Mutational analysis of a minibinder against Nocardia brasiliensis dimethylallyltranstransferase

The binder covers a largely helical surface of dimethylallyltranstransferase from Nocardia brasiliensis, where leucine, isoleucine and small residues lie among charged side chains. The starting design, a 94-residue minibinder, meets this surface with its first, third and fourth helices. All structures and changes in binding come from a computational model of the interface, and none is measured.

Target sequence: MSECKTATLISASCALGAWAAHADASRATCLAAFGLHIGRAFQLVDDLLGVFGDPDSTGKPLYADLIRRKKSLPVVAALNSDTVAGRRLSQRYADTEPFAGDELARLAQLIVDAGGKQWAEVAARRSRIEAEKSLLAADPETSAAADLLTLADLILSRDH

Starting binder sequence: DSVLEDFFELFSIANSEENLKLILEILEELEKAARLPPKERAKVLERIFNRARRAVRSRSGGSEESRKQFEQLIIILMLMFIAVQFFKGPEKNQ

This is the structural model for those sequences.
Amino acid sequence: MSECKTATLISASCALGAWAAHADASRATCLAAFGLHIGRAFQLVDDLLGVFGDPDSTGKPLYADLIRRKKSLPVVAALNSDTVAGRRLSQRYADTEPFAGDELARLAQLIVDAGGKQWAEVAARRSRIEAEKSLLAADPETSAAADLLTLADLILSRDH
Amino acid sequence: DSVLEDFFELFSIANSEENLKLILEILEELEKAARLPPKERAKVLERIFNRARRAVRSRSGGSEESRKQFEQLIIILMLMFIAVQFFKGPEKNQ
Repeated sequence: MSECKTATLISASCALGAWAAHADASRATCLAAFGLHIGRAFQLVDDLLGVFGDPDSTGKPLYADLIRRKKSLPVVAALNSDTVAGRRLSQRYADTEPFAGDELARLAQLIVDAGGKQWAEVAARRSRIEAEKSLLAADPETSAAADLLTLADLILSRDH
Repeated sequence: DSVLEDFFELFSIANSEENLKLILEILEELEKAARLPPKERAKVLERIFNRARRAVRSRSGGSEESRKQFEQLIIILMLMFIAVQFFKGPEKNQ
């Protein structure tokens, strides 16, 4: 998976912004950590939308990542859950027969029943919390911190 | 460095006239927003971001992967710009 690349790029971008503004190394490190956590949350939200997202909101077909058999993070969490639903999902993924259109909703429900959706939702919220902690550790000016958190919440919004 | 290679990949996306025009519009809007009182900036940032996302989604001829990469570039640029403002602060305005 390429989540590491996306999160690393966002982390480096925040650090570059800090360095361009002549921030000391400690504060640049805090912004790098902020960017890393936002990038992780972004990937988790994107993966959730790839399975559960409404096409009108996402611009993707419903169940897009299932149709492609992409093992996105909610799917991987479900496959590794050690649950009955996770084992059923694993058995179906081992069968190479293409997913029938009427089967996709059942596969999505197996991911829910195995806890994969909830795991990804909790992980995204946790990463957002860690991003704010990292940002506040940089001892930020209040209005500038608010701007970064506003943008972070826009990036992570499922409604858009 | 692998980070540099990743940035080169993303910058190649900006090599189209359409993409460059959007990027420049976003940067101009961010610069104007930075001059607003803090209370007003949240709504303006939301408006800028939502316009950018709509523009990315409406791109003709692009693959889903290409649109995702361009969205990542937009996010990176907005974060870098605001991070720069983070350390300049109001007391260092012109």

Each trial mutates the incumbent, the best binder so far, and is compared with it.

1. Taken together, N50H+R53S+K68R+F86M appears binding-neutral in the prediction. On the fourth helix, Met86 keeps most of the phenylalanine's packing, against target Leu135, Pro140, Ala144 and Leu148, but loses Leu31. Arg68 lacks the lysine's salt bridge to target Asp46, and positions 50 and 53 exchange only marginal contacts. An aromatic ring thus seems dispensable at 86. The starting design remains the incumbent.

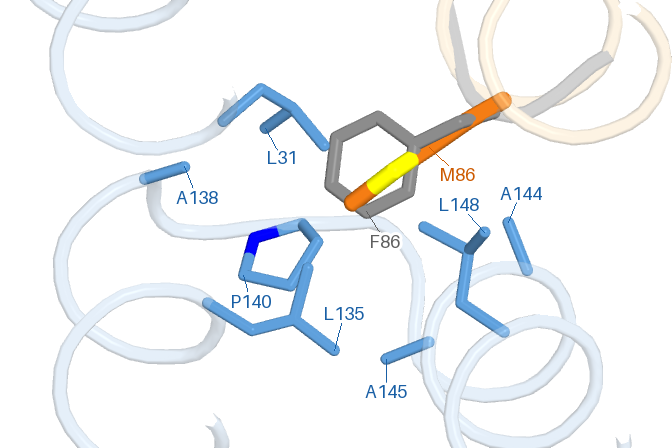
F86M near target Leu31, Leu135, Pro140 and Leu148, with the old side chain in gray, the new in orange and target residues in blue. The close-ups each come from a single predicted structure, whose polar contacts are dashed; the text goes by what most predictions agree on, which may be fewer bonds.

2. Variant F49V+F86M has a predicted affinity similar to the incumbent's. On the third helix, Val49 retains target Leu154 but no longer reaches Leu151 or Ile155, while Met86 this time loses Leu148. New hydrogen bonds from binder Arg53 to the target backbone may compensate. Neither mutation is kept.

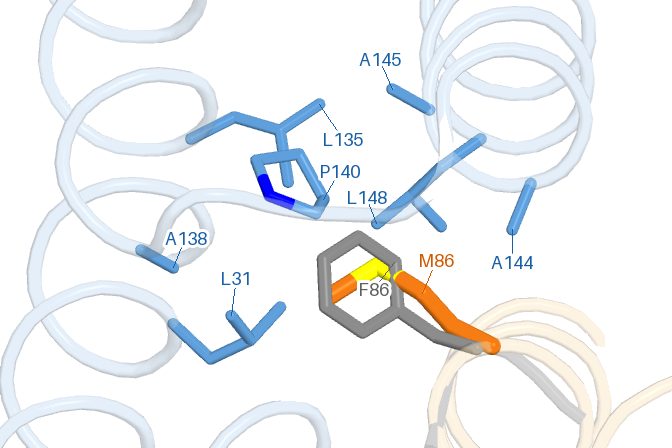
F86M among target Leu31, Leu135, Ala144 and Leu148.

3. The computed outcome of I82G+F86I is a more stable complex. Gly82 gives up nearly all the isoleucine's packing on target Asp147, Leu148 and Leu151. Ile86 trades target Leu31 for Ala145, and binder Ala83 gains target Cys14. Less bulk may let the fourth helix seat better, although neither mutation can be credited alone. Both are carried forward.

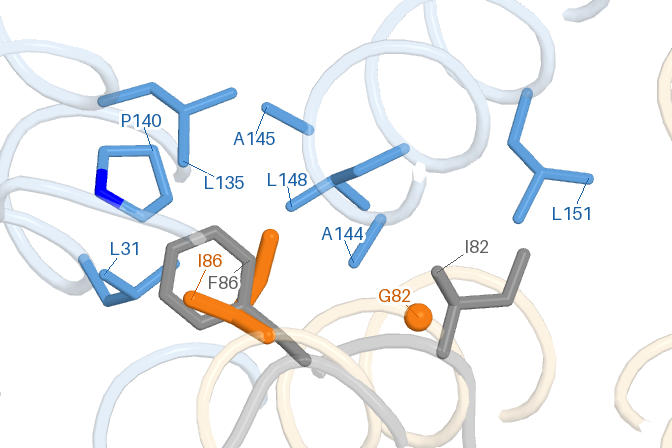
I82G and F86I facing target Leu135, Ala145, Leu148 and Leu151.

4. With E71Q+A83L+V84P+E91N, the binder is predicted to bind far more weakly than the incumbent. Leu83 adds target Leu148, but Pro84 only grazes Gly17, against which the valine packed, and binder Ile86 and Phe87 both lose contacts. Positions 71 and 91 contribute little before or after. Proline lacks the amide hydrogen that a helix needs, so distortion is a plausible cause. The set is discarded.

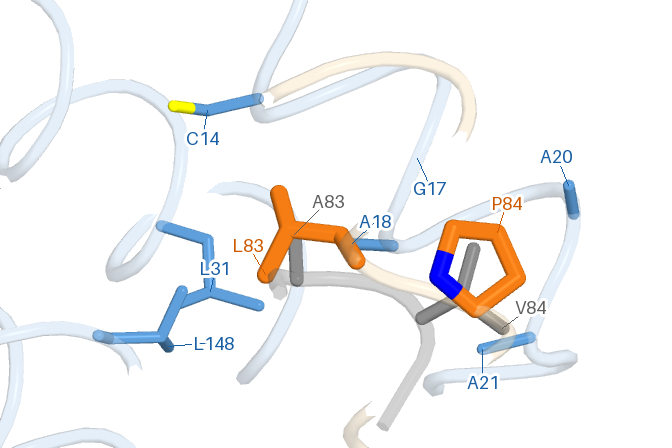
A83L and V84P beside target Cys14, Gly17, Ala21 and Leu148.

5. Relative to the incumbent, V3L+R41F is computed to be strongly negative for binding. Leu3, on the first helix, packs more fully than valine, meeting target Thr8, Leu9 and Ala12. Phe41, on the third, forfeits the arginine's hydrogen bond to target Ser143 and salt bridge to Asp147, and binder Leu45 also leaves Asp147. A nonpolar ring cannot satisfy these polar partners, which probably explains the loss. The incumbent stands.

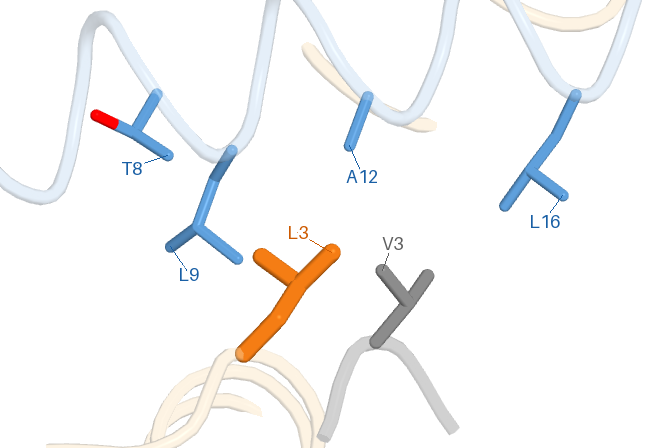
V3L next to target Thr8, Leu9, Ala12 and Leu16.

6. The modeled complex suggests that L45M+E64A+L79M+A83T greatly loosens binding. Met45 loses target Asp147, and Ala64 loses the salt bridge to Lys60. Met79 extends toward target Cys14 and Phe34, while Thr83 adds Ala18 and Leu31. Placing a hydroxyl among nonpolar residues may be costly, but the cause is not isolated, and none of the mutations is retained.

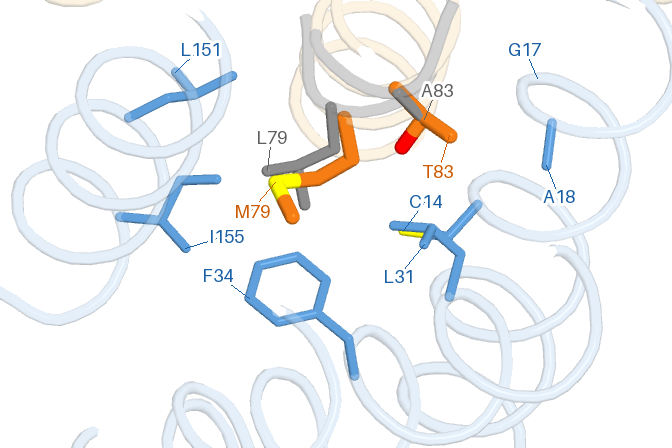
L79M and A83T near target Cys14, Gly17, Leu31 and Phe34.

7. As a pair, E65K+E91L appears neutral for predicted binding. Glu65 only brushes target Met1, and Lys65 has no stable partner, nor does either residue at 91. These fourth-helix positions seem too peripheral for their charge to matter, and the incumbent is unchanged.

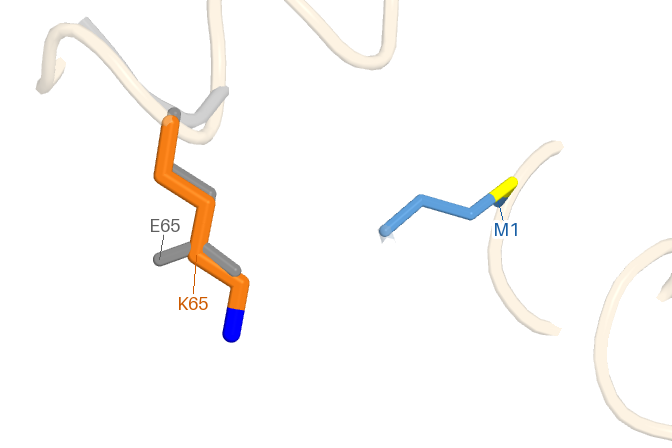
E65K shown with target Met1.

8. Variant F49Y+K68R matches the incumbent in predicted affinity. Tyr49 packs on target Leu154 and Ile155 as phenylalanine does, so this site evidently accommodates a hydroxyl. Arg68 loses both the salt bridge to target Asp46 and the proximity to positively charged Lys60, effects that may cancel. The pair is not adopted.

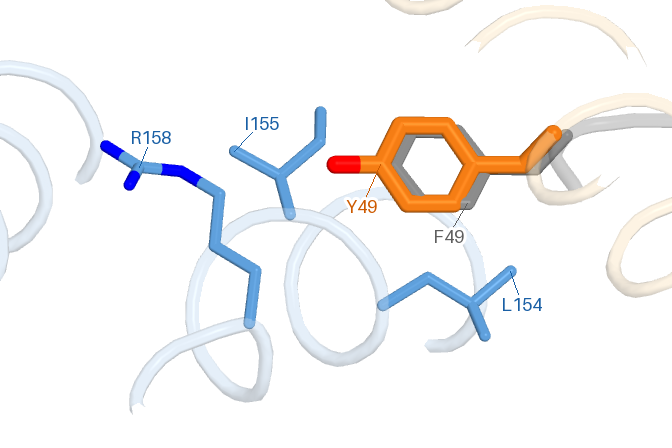
F49Y beside target Leu154, Ile155 and Arg158.

9. Q72Y+F87W leaves the computed stability of the complex about unchanged. Tyr72 replaces a hydrogen bond to target Thr6 with packing on Phe42. Trp87 preserves the phenylalanine's contacts with target Ala18, Ala21, Ala23, Arg27 and Leu31, and adds hydrogen bonding to the backbone of Ala138 and Asp139. The larger ring fits without evident net benefit, and the incumbent stays.

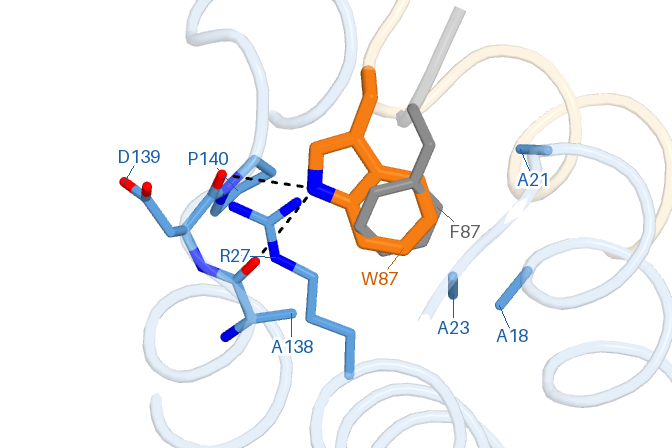
F87W among target Ala18, Ala21, Arg27, Ala138 and Asp139.

10. The binder carrying E46F+F49A+F87L+E91D is expected to bind far more weakly. In the incumbent, Glu46 and Phe49 rest on target Leu154, Phe87 occupies the alanine-lined site, and Glu91 is free. The variant cannot be placed reliably on the target, so its contacts offer no explanation. Removing aromatic rings from separate patches at once may be responsible. The set is dropped.

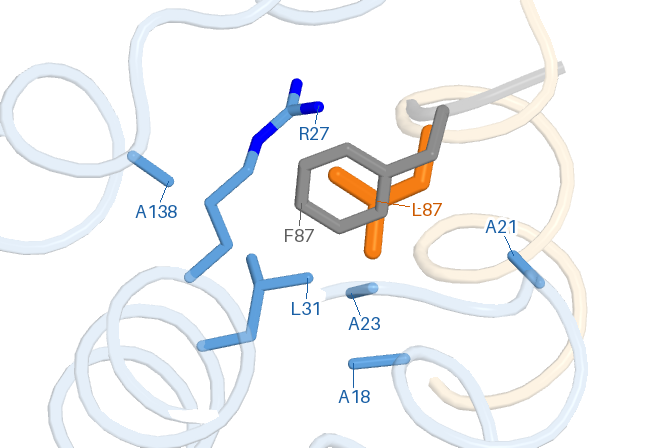
F87L shown with target Ala18, Ala21, Arg27 and Leu31.

11. Against the incumbent, D1S+F49Y+I76N+P90E is computed to be positive for binding. Where Ile76 only skims the target, Asn76 packs on Ile10 and Ser13 and hydrogen bonds to the former's backbone and to the latter. Glu90 forms a salt bridge with target Arg27, whereas the proline had no lasting contact. Position 1 stays free and Tyr49 packs as before, so the new polar pairings on the fourth helix are the likeliest source of the gain. This variant becomes the incumbent.

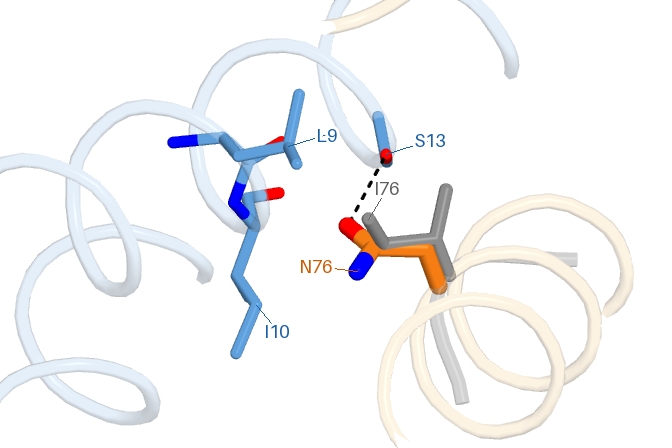
I76N facing target Leu9, Ile10 and Ser13.

12. Modeling suggests that D6V+L45R+Q72Y+Q85W loosens binding considerably. Arg45 forms a salt bridge with target Asp147 but abandons the leucine's packing there and on Thr150 and Leu151. Val6 exchanges a salt bridge to target Lys5 for nonpolar contacts, and neighboring binder Phe7 loses target Leu9, Ala12 and Ser13. Tyr72, tolerated in trial 9, gains contacts around target Thr6, while position 85 remains marginal. Lost packing on the first and third helices probably dominates, and the set is rejected.

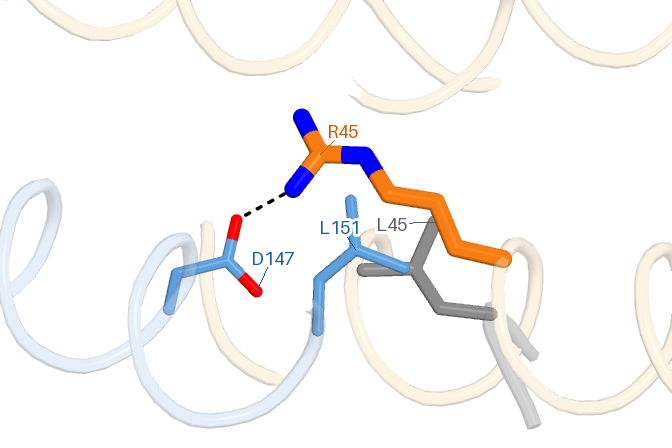
L45R near target Asp147 and Leu151, with the old binder superimposed on the new pose.

13. Taken together, F70L+L79F appears to have little effect on predicted binding. Position 70 stays clear of the target. Leu79 packs on target Ile155, whereas Phe79 also reaches a hydrophobic pocket that includes Cys14, Phe34, Ile38 and Ala152. The contacts do not explain why this brings no gain. The incumbent is retained.

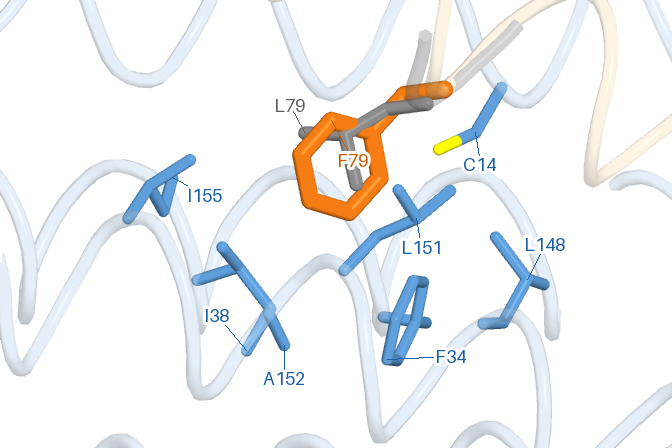
L79F among target Cys14, Phe34, Ile38, Ala152 and Ile155.

14. Variant R41H+K68R+E71R+K88L is similar to the incumbent in computed affinity. His41 loses target Ser143 and the salt bridge but, unlike Phe41, hydrogen bonds to and packs on Asp147, suggesting that a polar partner suffices. Arg68 releases target Asp46, which Arg71 takes up in place of the glutamate's bridge to Arg158. Position 88 still only grazes target Ala21. Nothing is carried forward.

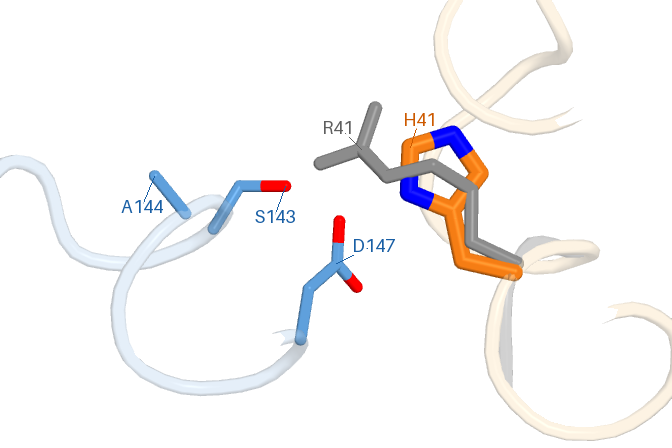
R41H beside target Ser143, Ala144 and Asp147.

15. The predicted outcome of G62I+L79F+A83V+V84I is a complex of about the same stability. Phe79 again enters the pocket, Val83 adds target Ala18 and Leu148, Ile84 stays on Gly17, and loop position 62 remains free. Binder Asn76 and Ile86 lose some packing, perhaps offsetting the additions. Since valine is tolerated at 83, size alone seems unlikely to explain trial 6. The incumbent stands.

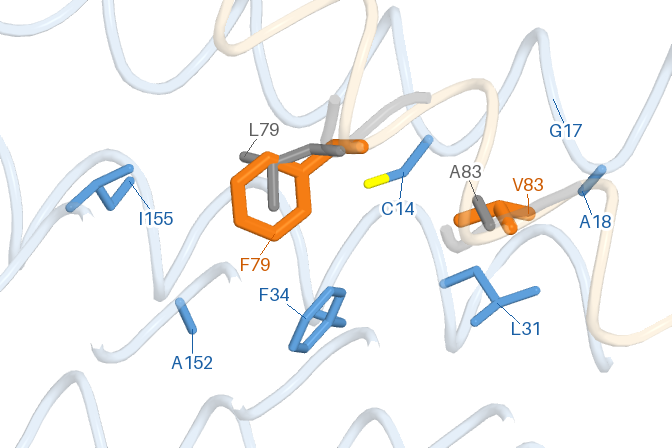
L79F and A83V near target Cys14, Gly17, Ala18 and Phe34.

The best design is that of trial 11, which carries D1S+F49Y+I76N+I82G+F86I+P90E. It has a confidently modeled interface and is predicted to bind far better than the starting design.

Final binder sequence: SSVLEDFFELFSIANSEENLKLILEILEELEKAARLPPKERAKVLERIYNRARRAVRSRSGGSEESRKQFEQLIINLMLMFGAVQIFKGEEKNQ

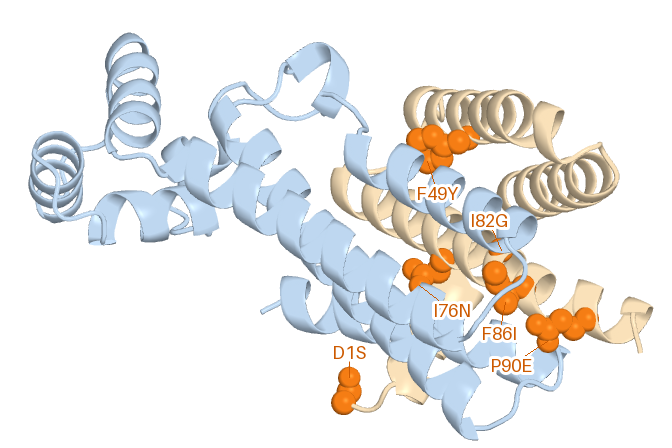
The final complex, with the target in pale blue, the binder in pale orange and side chains that differ from the start as orange spheres.

Against this target, the predictions favor a closely seated fourth helix, with glycine at binder position 82 together with isoleucine at 86, and an aromatic ring at 87 facing target Ala18, Ala21 and Leu31. They favor polar partners alongside this packing: Asn76 for target Ser13, Glu90 for Arg27, and arginine or histidine at 41 for Asp147. Binder Phe7 on target Leu9 and Ala12, Leu45 on Leu151, and a hydrophobic or aromatic residue at 49 on Leu154 complete the core contacts. Extra bulk at 79 or 87 brings no predicted benefit. Although each was tested only alongside other mutations, the changes to avoid are proline at 84, a nonpolar ring at 41, replacement of Leu45, and simultaneous loss of the rings at 49 and 87.